Minibinder against PtsN: interface mutants

The target is PtsN, the PTS IIA-like nitrogen-regulatory protein from Sebaldella.

Target sequence: MREIDKDLIFINMNFENKSELFGFIADELKKRNYVTDTYEEAVNKREEKFPTGFQLKNINIAMPHADPVNSRADKLVVLTLEKPVEFQNAEDKGMIGVNIVFGLVFHNRDKHIDYLMRLSNLIQDSGKLEKIKKSVTKDEIYDLLDETFK

Starting design, a 77-residue minibinder and the first baseline: MDEDEKRILKLVAALFHIIADQYGDKELVYELAEKLEKKYKGNSKIKKLIKKVLELGDKNGGDFYPDEIIEILKELR

Nothing here was measured: the structures are models, and each effect on binding is a computed judgement, drawn from how a structure prediction model scored the interface.

1. The first mutant combined L28->A + D67->P. Binder L28, on helix 2, packed against R109 and I113 of the target, while D67, on helix 4, only grazed target F50. Predicted binding was reduced, so the baseline stayed as it was, as it did after every mutant that failed to improve on it. A28 kept little more than a brush with I113, although P67 sat more firmly on F50. The smaller side chain at 28 probably left the target's I113 poorly covered, but the pair was not separated.

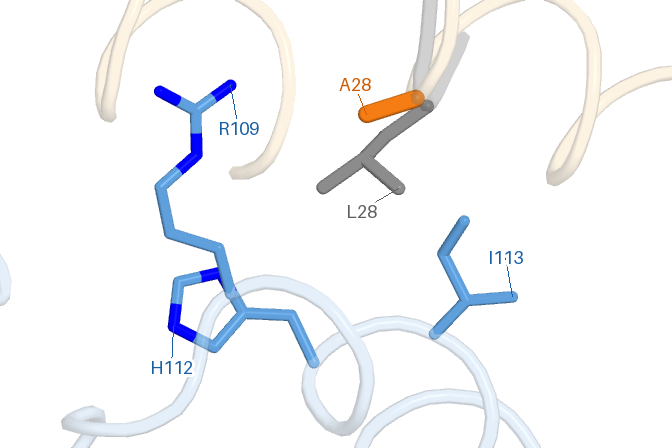
Close-up of L28->A, with the old side chain in gray, the new one in orange and target residues R109, H112 and I113 in blue. Dashes in these pictures mark polar contacts in a single prediction; the text follows the consensus of the predictions, so the two can differ.

2. Three binder positions changed together in I8->Y + L32->V + L36->I. I8, on helix 1, lay at the margin near target Q124; on helix 2, L32 packed on I113 and L36 on M117. Predicted binding was greatly reduced. The model no longer placed the binder on the target with any certainty, so there are no new contacts to read and no way to say which substitution mattered most.

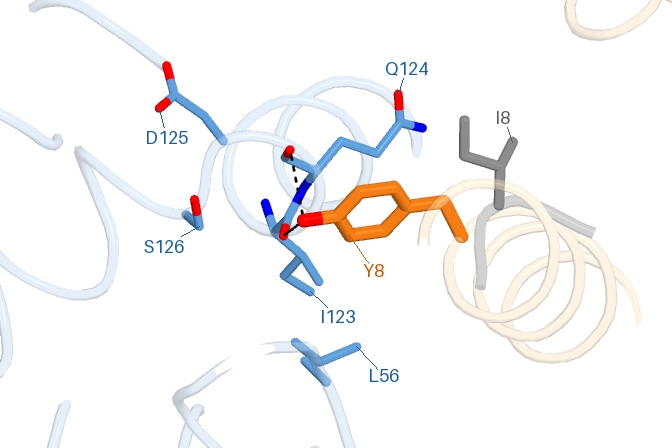
Close-up of I8->Y with target residues L56, I123, Q124, D125 and S126.

3. The next mutant carried G24->Q + E31->F. G24, in the binder's loop after helix 1, came close to target R109 without much contact, and E31, on helix 2, lay against I113. The outcome was reduced predicted binding. F31 still covered I113, Q24 found no lasting partner, and the binder's unchanged Q22 even gained contacts with H65 and the backbone of A66. These contacts do not explain the loss.

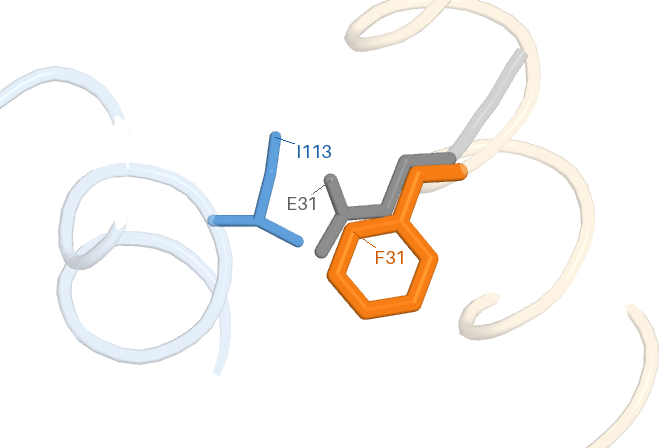
Close-up of E31->F with target residue I113.

4. Helix 2 of the binder was altered twice in L32->W + K39->E. L32 packed on target I113; K39 rested on M117 and hydrogen-bonded to N121. Predicted binding was greatly reduced, and again the model gave no dependable placement. The substitutions exchanged a medium-sized greasy residue for a much bulkier one and a positive charge for a negative one, but the cause cannot be assigned to either.

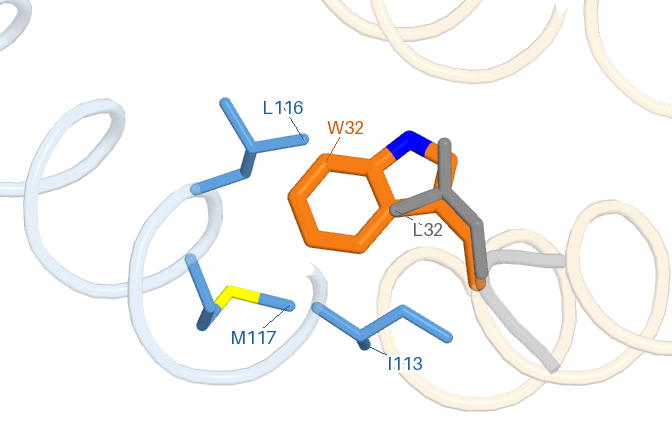
Close-up of L32->W with target residues I113, L116 and M117.

5. This mutant joined D21->E + Q22->R + Y40->I. Near the end of binder helix 1, D21 formed a salt bridge with target R46 and touched F50, despite sitting close to the like-charged D67; its neighbor Q22 packed on P68 and F106. Y40, on helix 2, hydrogen-bonded to Q124. With all three replaced, predicted binding was greatly reduced. The binder's position became too uncertain for its contacts to be interpreted, so the loss belongs to the set as a whole.

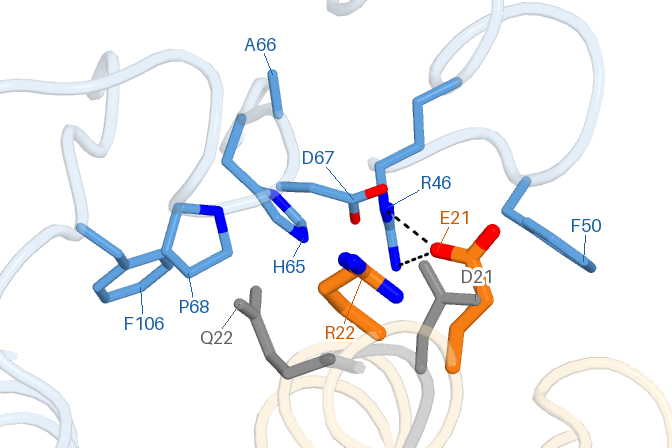
Close-up of Q22->R and D21->E with target residues R46, F50, H65, A66, D67, P68 and F106.

6. Here the substitutions were I8->V + L32->F + L73->N. In the baseline, I8 skimmed target Q124, L32 packed on I113, and L73, on binder helix 4, covered A90 and E91. Predicted binding was reduced. V8 behaved much like I8, and F32 reached M117 as well as I113, but N73 lost its hold on the target. A likely contributor is the exchange of a greasy side chain for a polar one at 73, though the mutant does not isolate it.

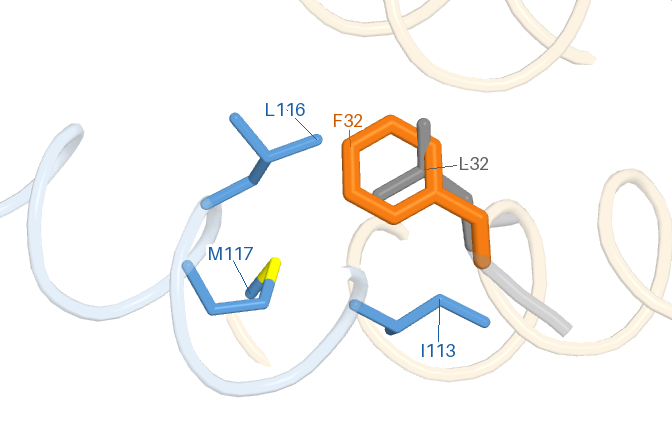
Close-up of L32->F with target residues I113, L116 and M117.

7. Helix 1 of the binder took three changes, L15->F + I18->M + D21->R. L15 lay on target L116, I18 packed among H65, F106 and L116, and D21 paired with R46 while touching F50. For this combination, predicted binding was reduced. F15 added contact with S120 and M18 shifted toward M63 and L104, whereas R21 kept F50 but lost the salt bridge. Placing a positive charge near the target's own R46 is a plausible reason.

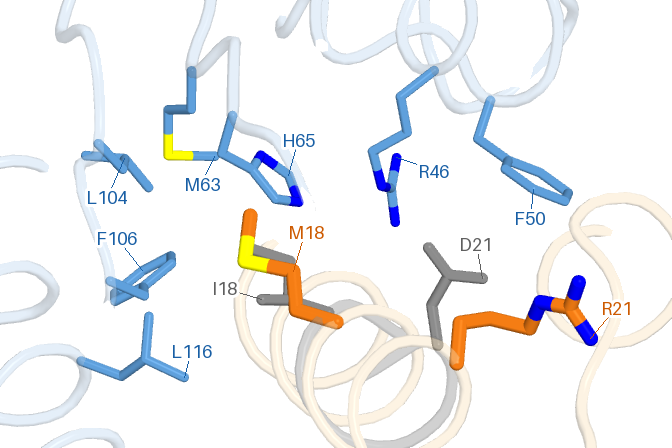
Close-up of I18->M and D21->R with target residues R46, F50, M63, H65, L104, F106 and L116.

8. I18->Q + L28->W came next, changing the binder residues that packed on H65, F106 and L116 (I18) and on R109 and I113 (L28). Predicted binding was reduced even though both new side chains touched the same target residues as the old ones. Contact alone therefore does not account for the result; a polar glutamine among largely greasy surroundings may have been a poor exchange, but tryptophan 28 could also have contributed.

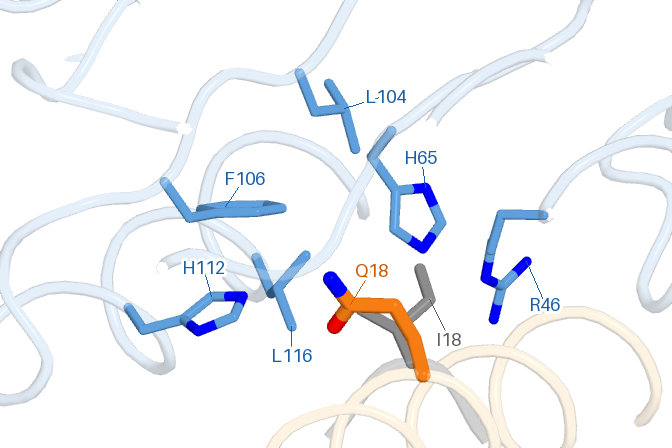
Close-up of I18->Q with target residues R46, H65, L104, F106, H112 and L116.

9. A single substitution, I18->M, was made on binder helix 1, where I18 packed on target residues H65, F106 and L116. Predicted binding was improved, and this mutant became the baseline. M18 reached M63, H65 and L104, while its neighbors I19 and Q22 gained contact with H112. Methionine's longer, flexible and still greasy side chain probably suits this pocket. Since the same substitution was present in mutant 7, the loss there likely came from F15, R21 or both.

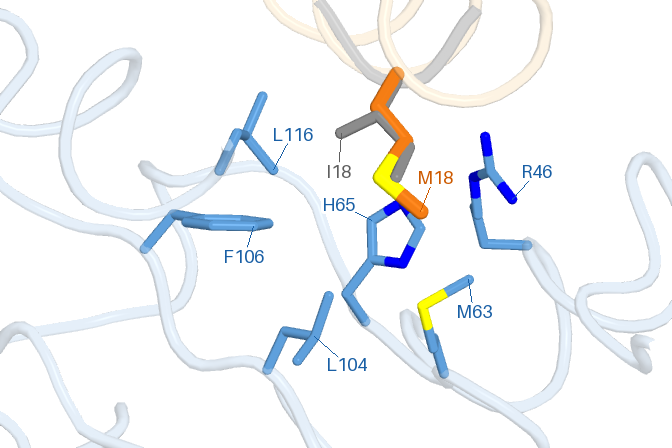
Close-up of I18->M with target residues R46, M63, H65, L104, F106 and L116.

10. On the new baseline, the mutant I8->M + Q22->R + R77->I was modelled. I8 grazed target Q124; Q22 packed on P68, F106 and H112 and hydrogen-bonded to H112; R77, at the binder's tail, lay on E91. The result was reduced predicted binding. R22 gained a salt bridge with D67 but gave up F106 and H112, and I77 hardly met E91. Losing a positive charge beside acidic E91 may have hurt, as may the change at 22.

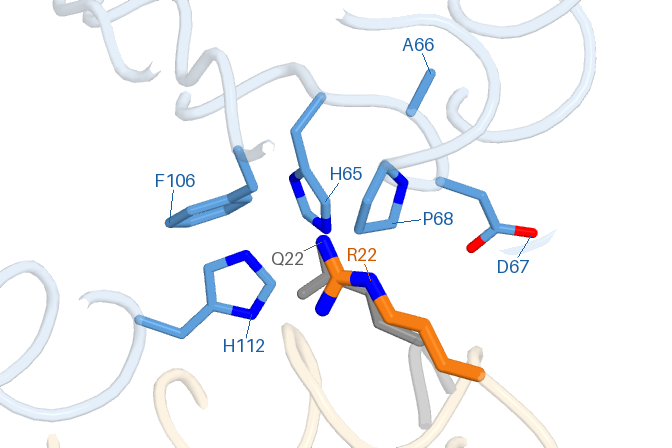
Close-up of Q22->R with target residues H65, A66, D67, P68, F106 and H112.

11. Q22->I tested that helix 1 position alone, replacing the glutamine that touched target P68, F106 and H112 and hydrogen-bonded to the last of these. Predicted binding was reduced. I22 packed on H65, P68 and F106, but no longer on H112, and the binder's I19 also drew away from H112. Isoleucine cannot replace a side-chain hydrogen bond, which is the likeliest reason for the loss in this setting.

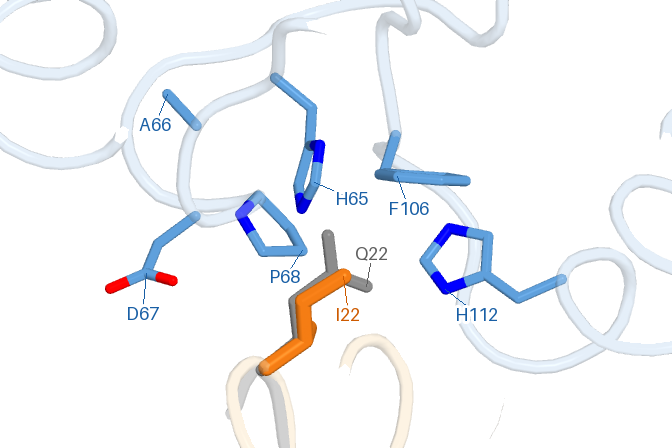
Close-up of Q22->I with target residues H65, A66, D67, P68, F106 and H112.

12. V12->I enlarged a helix 1 residue that had no steady contact with the target. Predicted binding was essentially unchanged, and the substitution was not carried forward. I12 did not touch the target either. The binder's E27 picked up a salt bridge with target R109, without visible benefit; the small effect fits a position away from the interface.

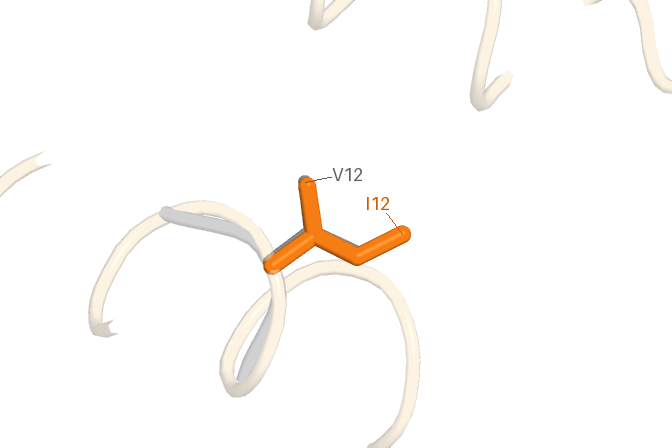
Close-up of V12->I, with no target residue close enough to be drawn.

13. Y23->M + D25->S altered the end of binder helix 1 and the loop after it. Y23 packed on target P68, R109 and H112, with a hydrogen bond to H112, and D25 formed a salt bridge with R109. Predicted binding was greatly reduced. M23 retained only a hydrogen bond from its backbone to R109, and S25 had no steady partner. Losing the negative charge opposite R109 probably mattered, alongside the loss of the tyrosine's contacts.

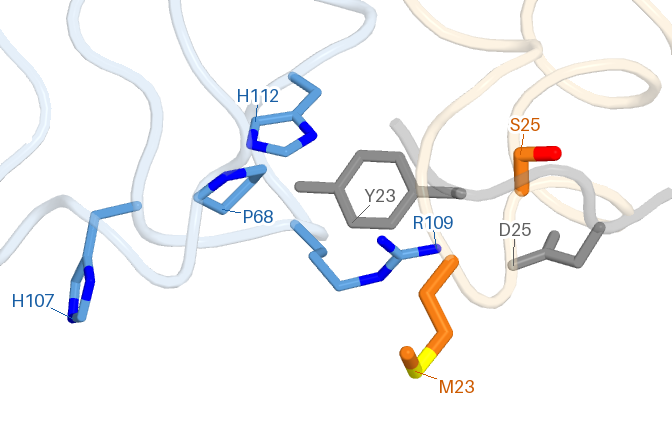
Close-up of Y23->M and D25->S with target residues P68, H107, R109 and H112.

14. The pair L15->Y + K74->Y affected helices 1 and 4 of the binder. L15 packed on target L116, while K74 only skirted E91. Predicted binding was improved, and the double mutant became the baseline. Y15 packed on L116 and S120 and hydrogen-bonded to their backbones; Y74 settled against E91. Tyrosine can combine an aromatic surface with a polar group, a likely advantage at 15, but the two substitutions were not tested apart.

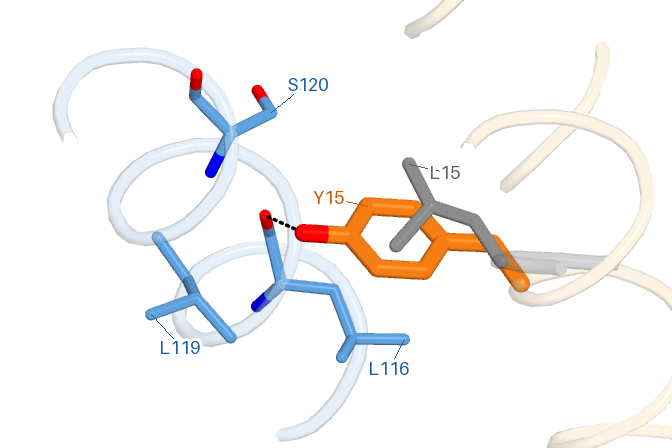
Close-up of L15->Y with target residues L116, L119 and S120.

15. Next came Y15->F + Q22->D + G57->L. Y15 made the packing and hydrogen bonds just described, Q22 touched target P68 and bonded to H112, and G57, on binder helix 3, had no steady target contact. Predicted binding was greatly reduced. F15 still packed on L116 and S120 and added M63, but could not hydrogen-bond through its side chain. D22 gained a salt bridge with R46 yet sat close to D67, where like charges may have offset the gain. L57 remained out of contact.

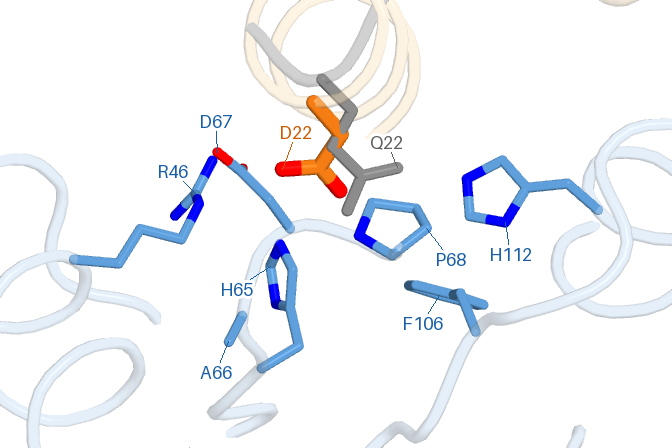
Close-up of Q22->D with target residues R46, H65, A66, D67, P68, F106 and H112.

16. D21->E lengthened the acidic side chain on binder helix 1 that bridged to target R46, touched F50 and lay near D67. Predicted binding was essentially unchanged, so the baseline kept its aspartate. E21 preserved all three relationships, which probably explains the similar outcome: the negative charge stayed available to R46.

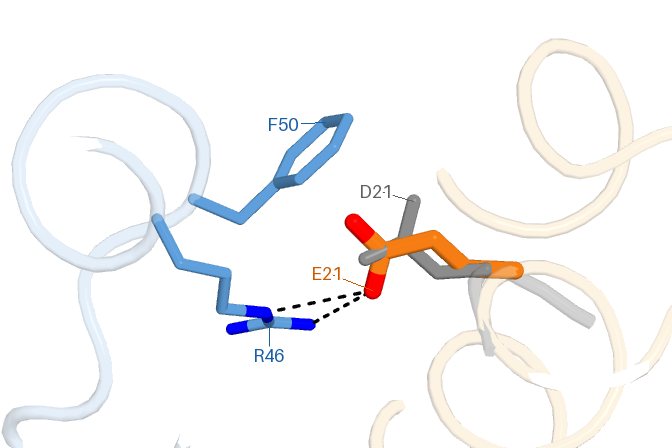
Close-up of D21->E with target residues R46 and F50.

17. This mutant combined A14->E + E27->R + L28->F. A14, on binder helix 1, packed on target F54; on helix 2, E27 formed a salt bridge with R109 and L28 packed on the same arginine. Predicted binding was greatly reduced. E14 still met F54 and F28 added I113, but R27 had no steady partner, and the unchanged D25 lost its salt bridge with R109. Reversing the charge at 27 near a target arginine is a reasonable suspect, not an isolated cause.

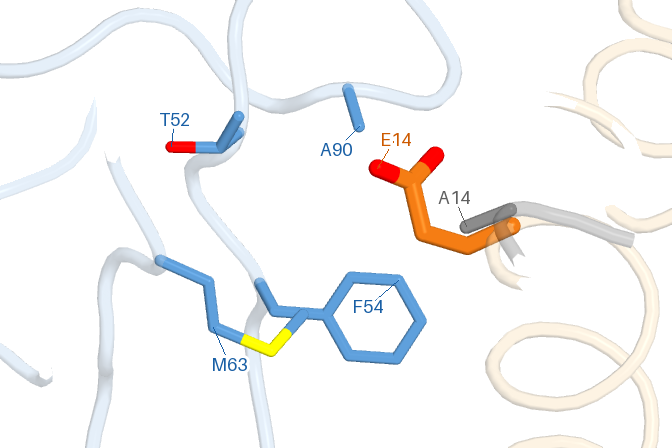
Close-up of A14->E with target residues T52, F54, M63 and A90.

18. D21->S + Y40->K replaced two polar anchors: binder D21, bridged to target R46 and packed on F50, and binder Y40, packed on and hydrogen-bonded to Q124. Predicted binding was greatly reduced. S21 kept a hydrogen bond to R46 but neither the charge pairing nor the contact with F50, and K40 scarcely met Q124. An uncharged serine is probably a weaker partner for R46, though the change at 40 may share the blame.

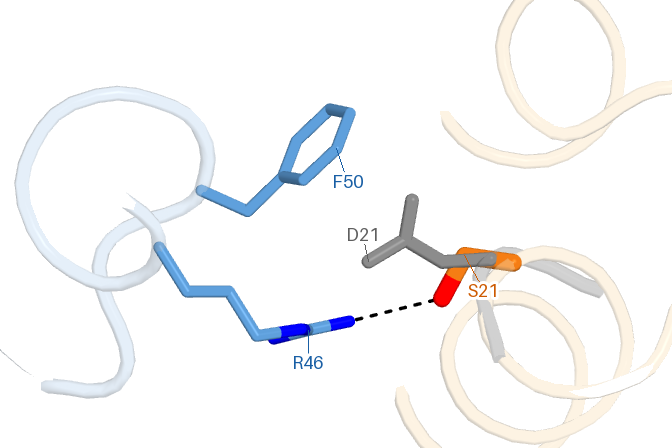
Close-up of D21->S with target residues R46 and F50.

19. The last mutant brought together A14->F + D21->E + Q22->I on binder helix 1. A14 packed on target F54, D21 bridged to R46, and Q22 touched P68 and hydrogen-bonded to H112. Predicted binding was improved, and all three substitutions entered the baseline. F14 spread over T52, F54 and M63, E21 kept its salt bridge, and I22 packed on R46 and P68. The larger aromatic surface at 14 may have outweighed the lost hydrogen bond at 22, but no mutant separates their effects here.

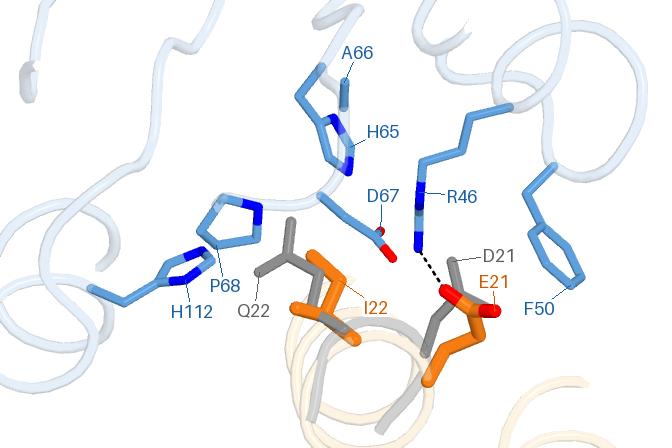
Close-up of Q22->I and D21->E with target residues R46, F50, H65, A66, D67, P68 and H112.

This mutant was the overall best, with predicted binding greatly improved over the starting design.

Final design: MDEDEKRILKLVAFYFHMIAEIYGDKELVYELAEKLEKKYKGNSKIKKLIKKVLELGDKNGGDFYPDEIIEILYELR

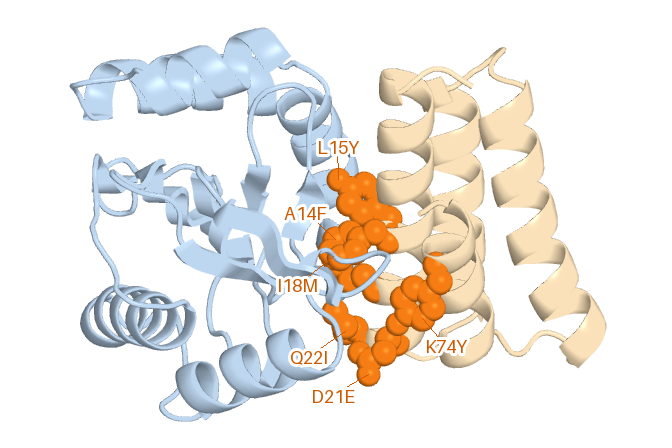
The whole final complex, with the target in pale blue, the binder in pale orange and the side chains that differ from the start as orange spheres.

What PtsN wants from a binder

The predictions favor a greasy helix 1 with a few well-placed polar groups. Position 18 carries the clearest lesson: methionine, tested alone, beat isoleucine near target H65 and L116, while glutamine appeared only in a weaker pair. At 15, tyrosine is favored for packing and hydrogen bonding around L116 and S120; phenylalanine occurred only in losing combinations. Phenylalanine at 14 looks promising against T52, F54 and M63, though it was never isolated.

Position 21 needs a negative charge for target R46. Aspartate and glutamate were equivalent when compared directly, while arginine and serine appeared only in weaker mutants. Y23 and D25 seem worth keeping together for H112 and R109. Position 22 is unsettled: isoleucine alone was worse than glutamine, yet it belongs to the best design.

On helix 2, leucines at 28 and 32 are the safer choice beside I113, since every mutant replacing either was weaker, always with other changes. K39 and Y40 supply polar contacts to N121 and Q124, and their replacements also came only in losing sets. Near E91, the predictions favor keeping L73 and R77, with tyrosine at 74 a plausible addition. What to avoid is positive charge facing R46 or R109, lost charge pairs, and polar swaps at greasy contacts. Touching the same target residues is not enough if the chemistry is wrong.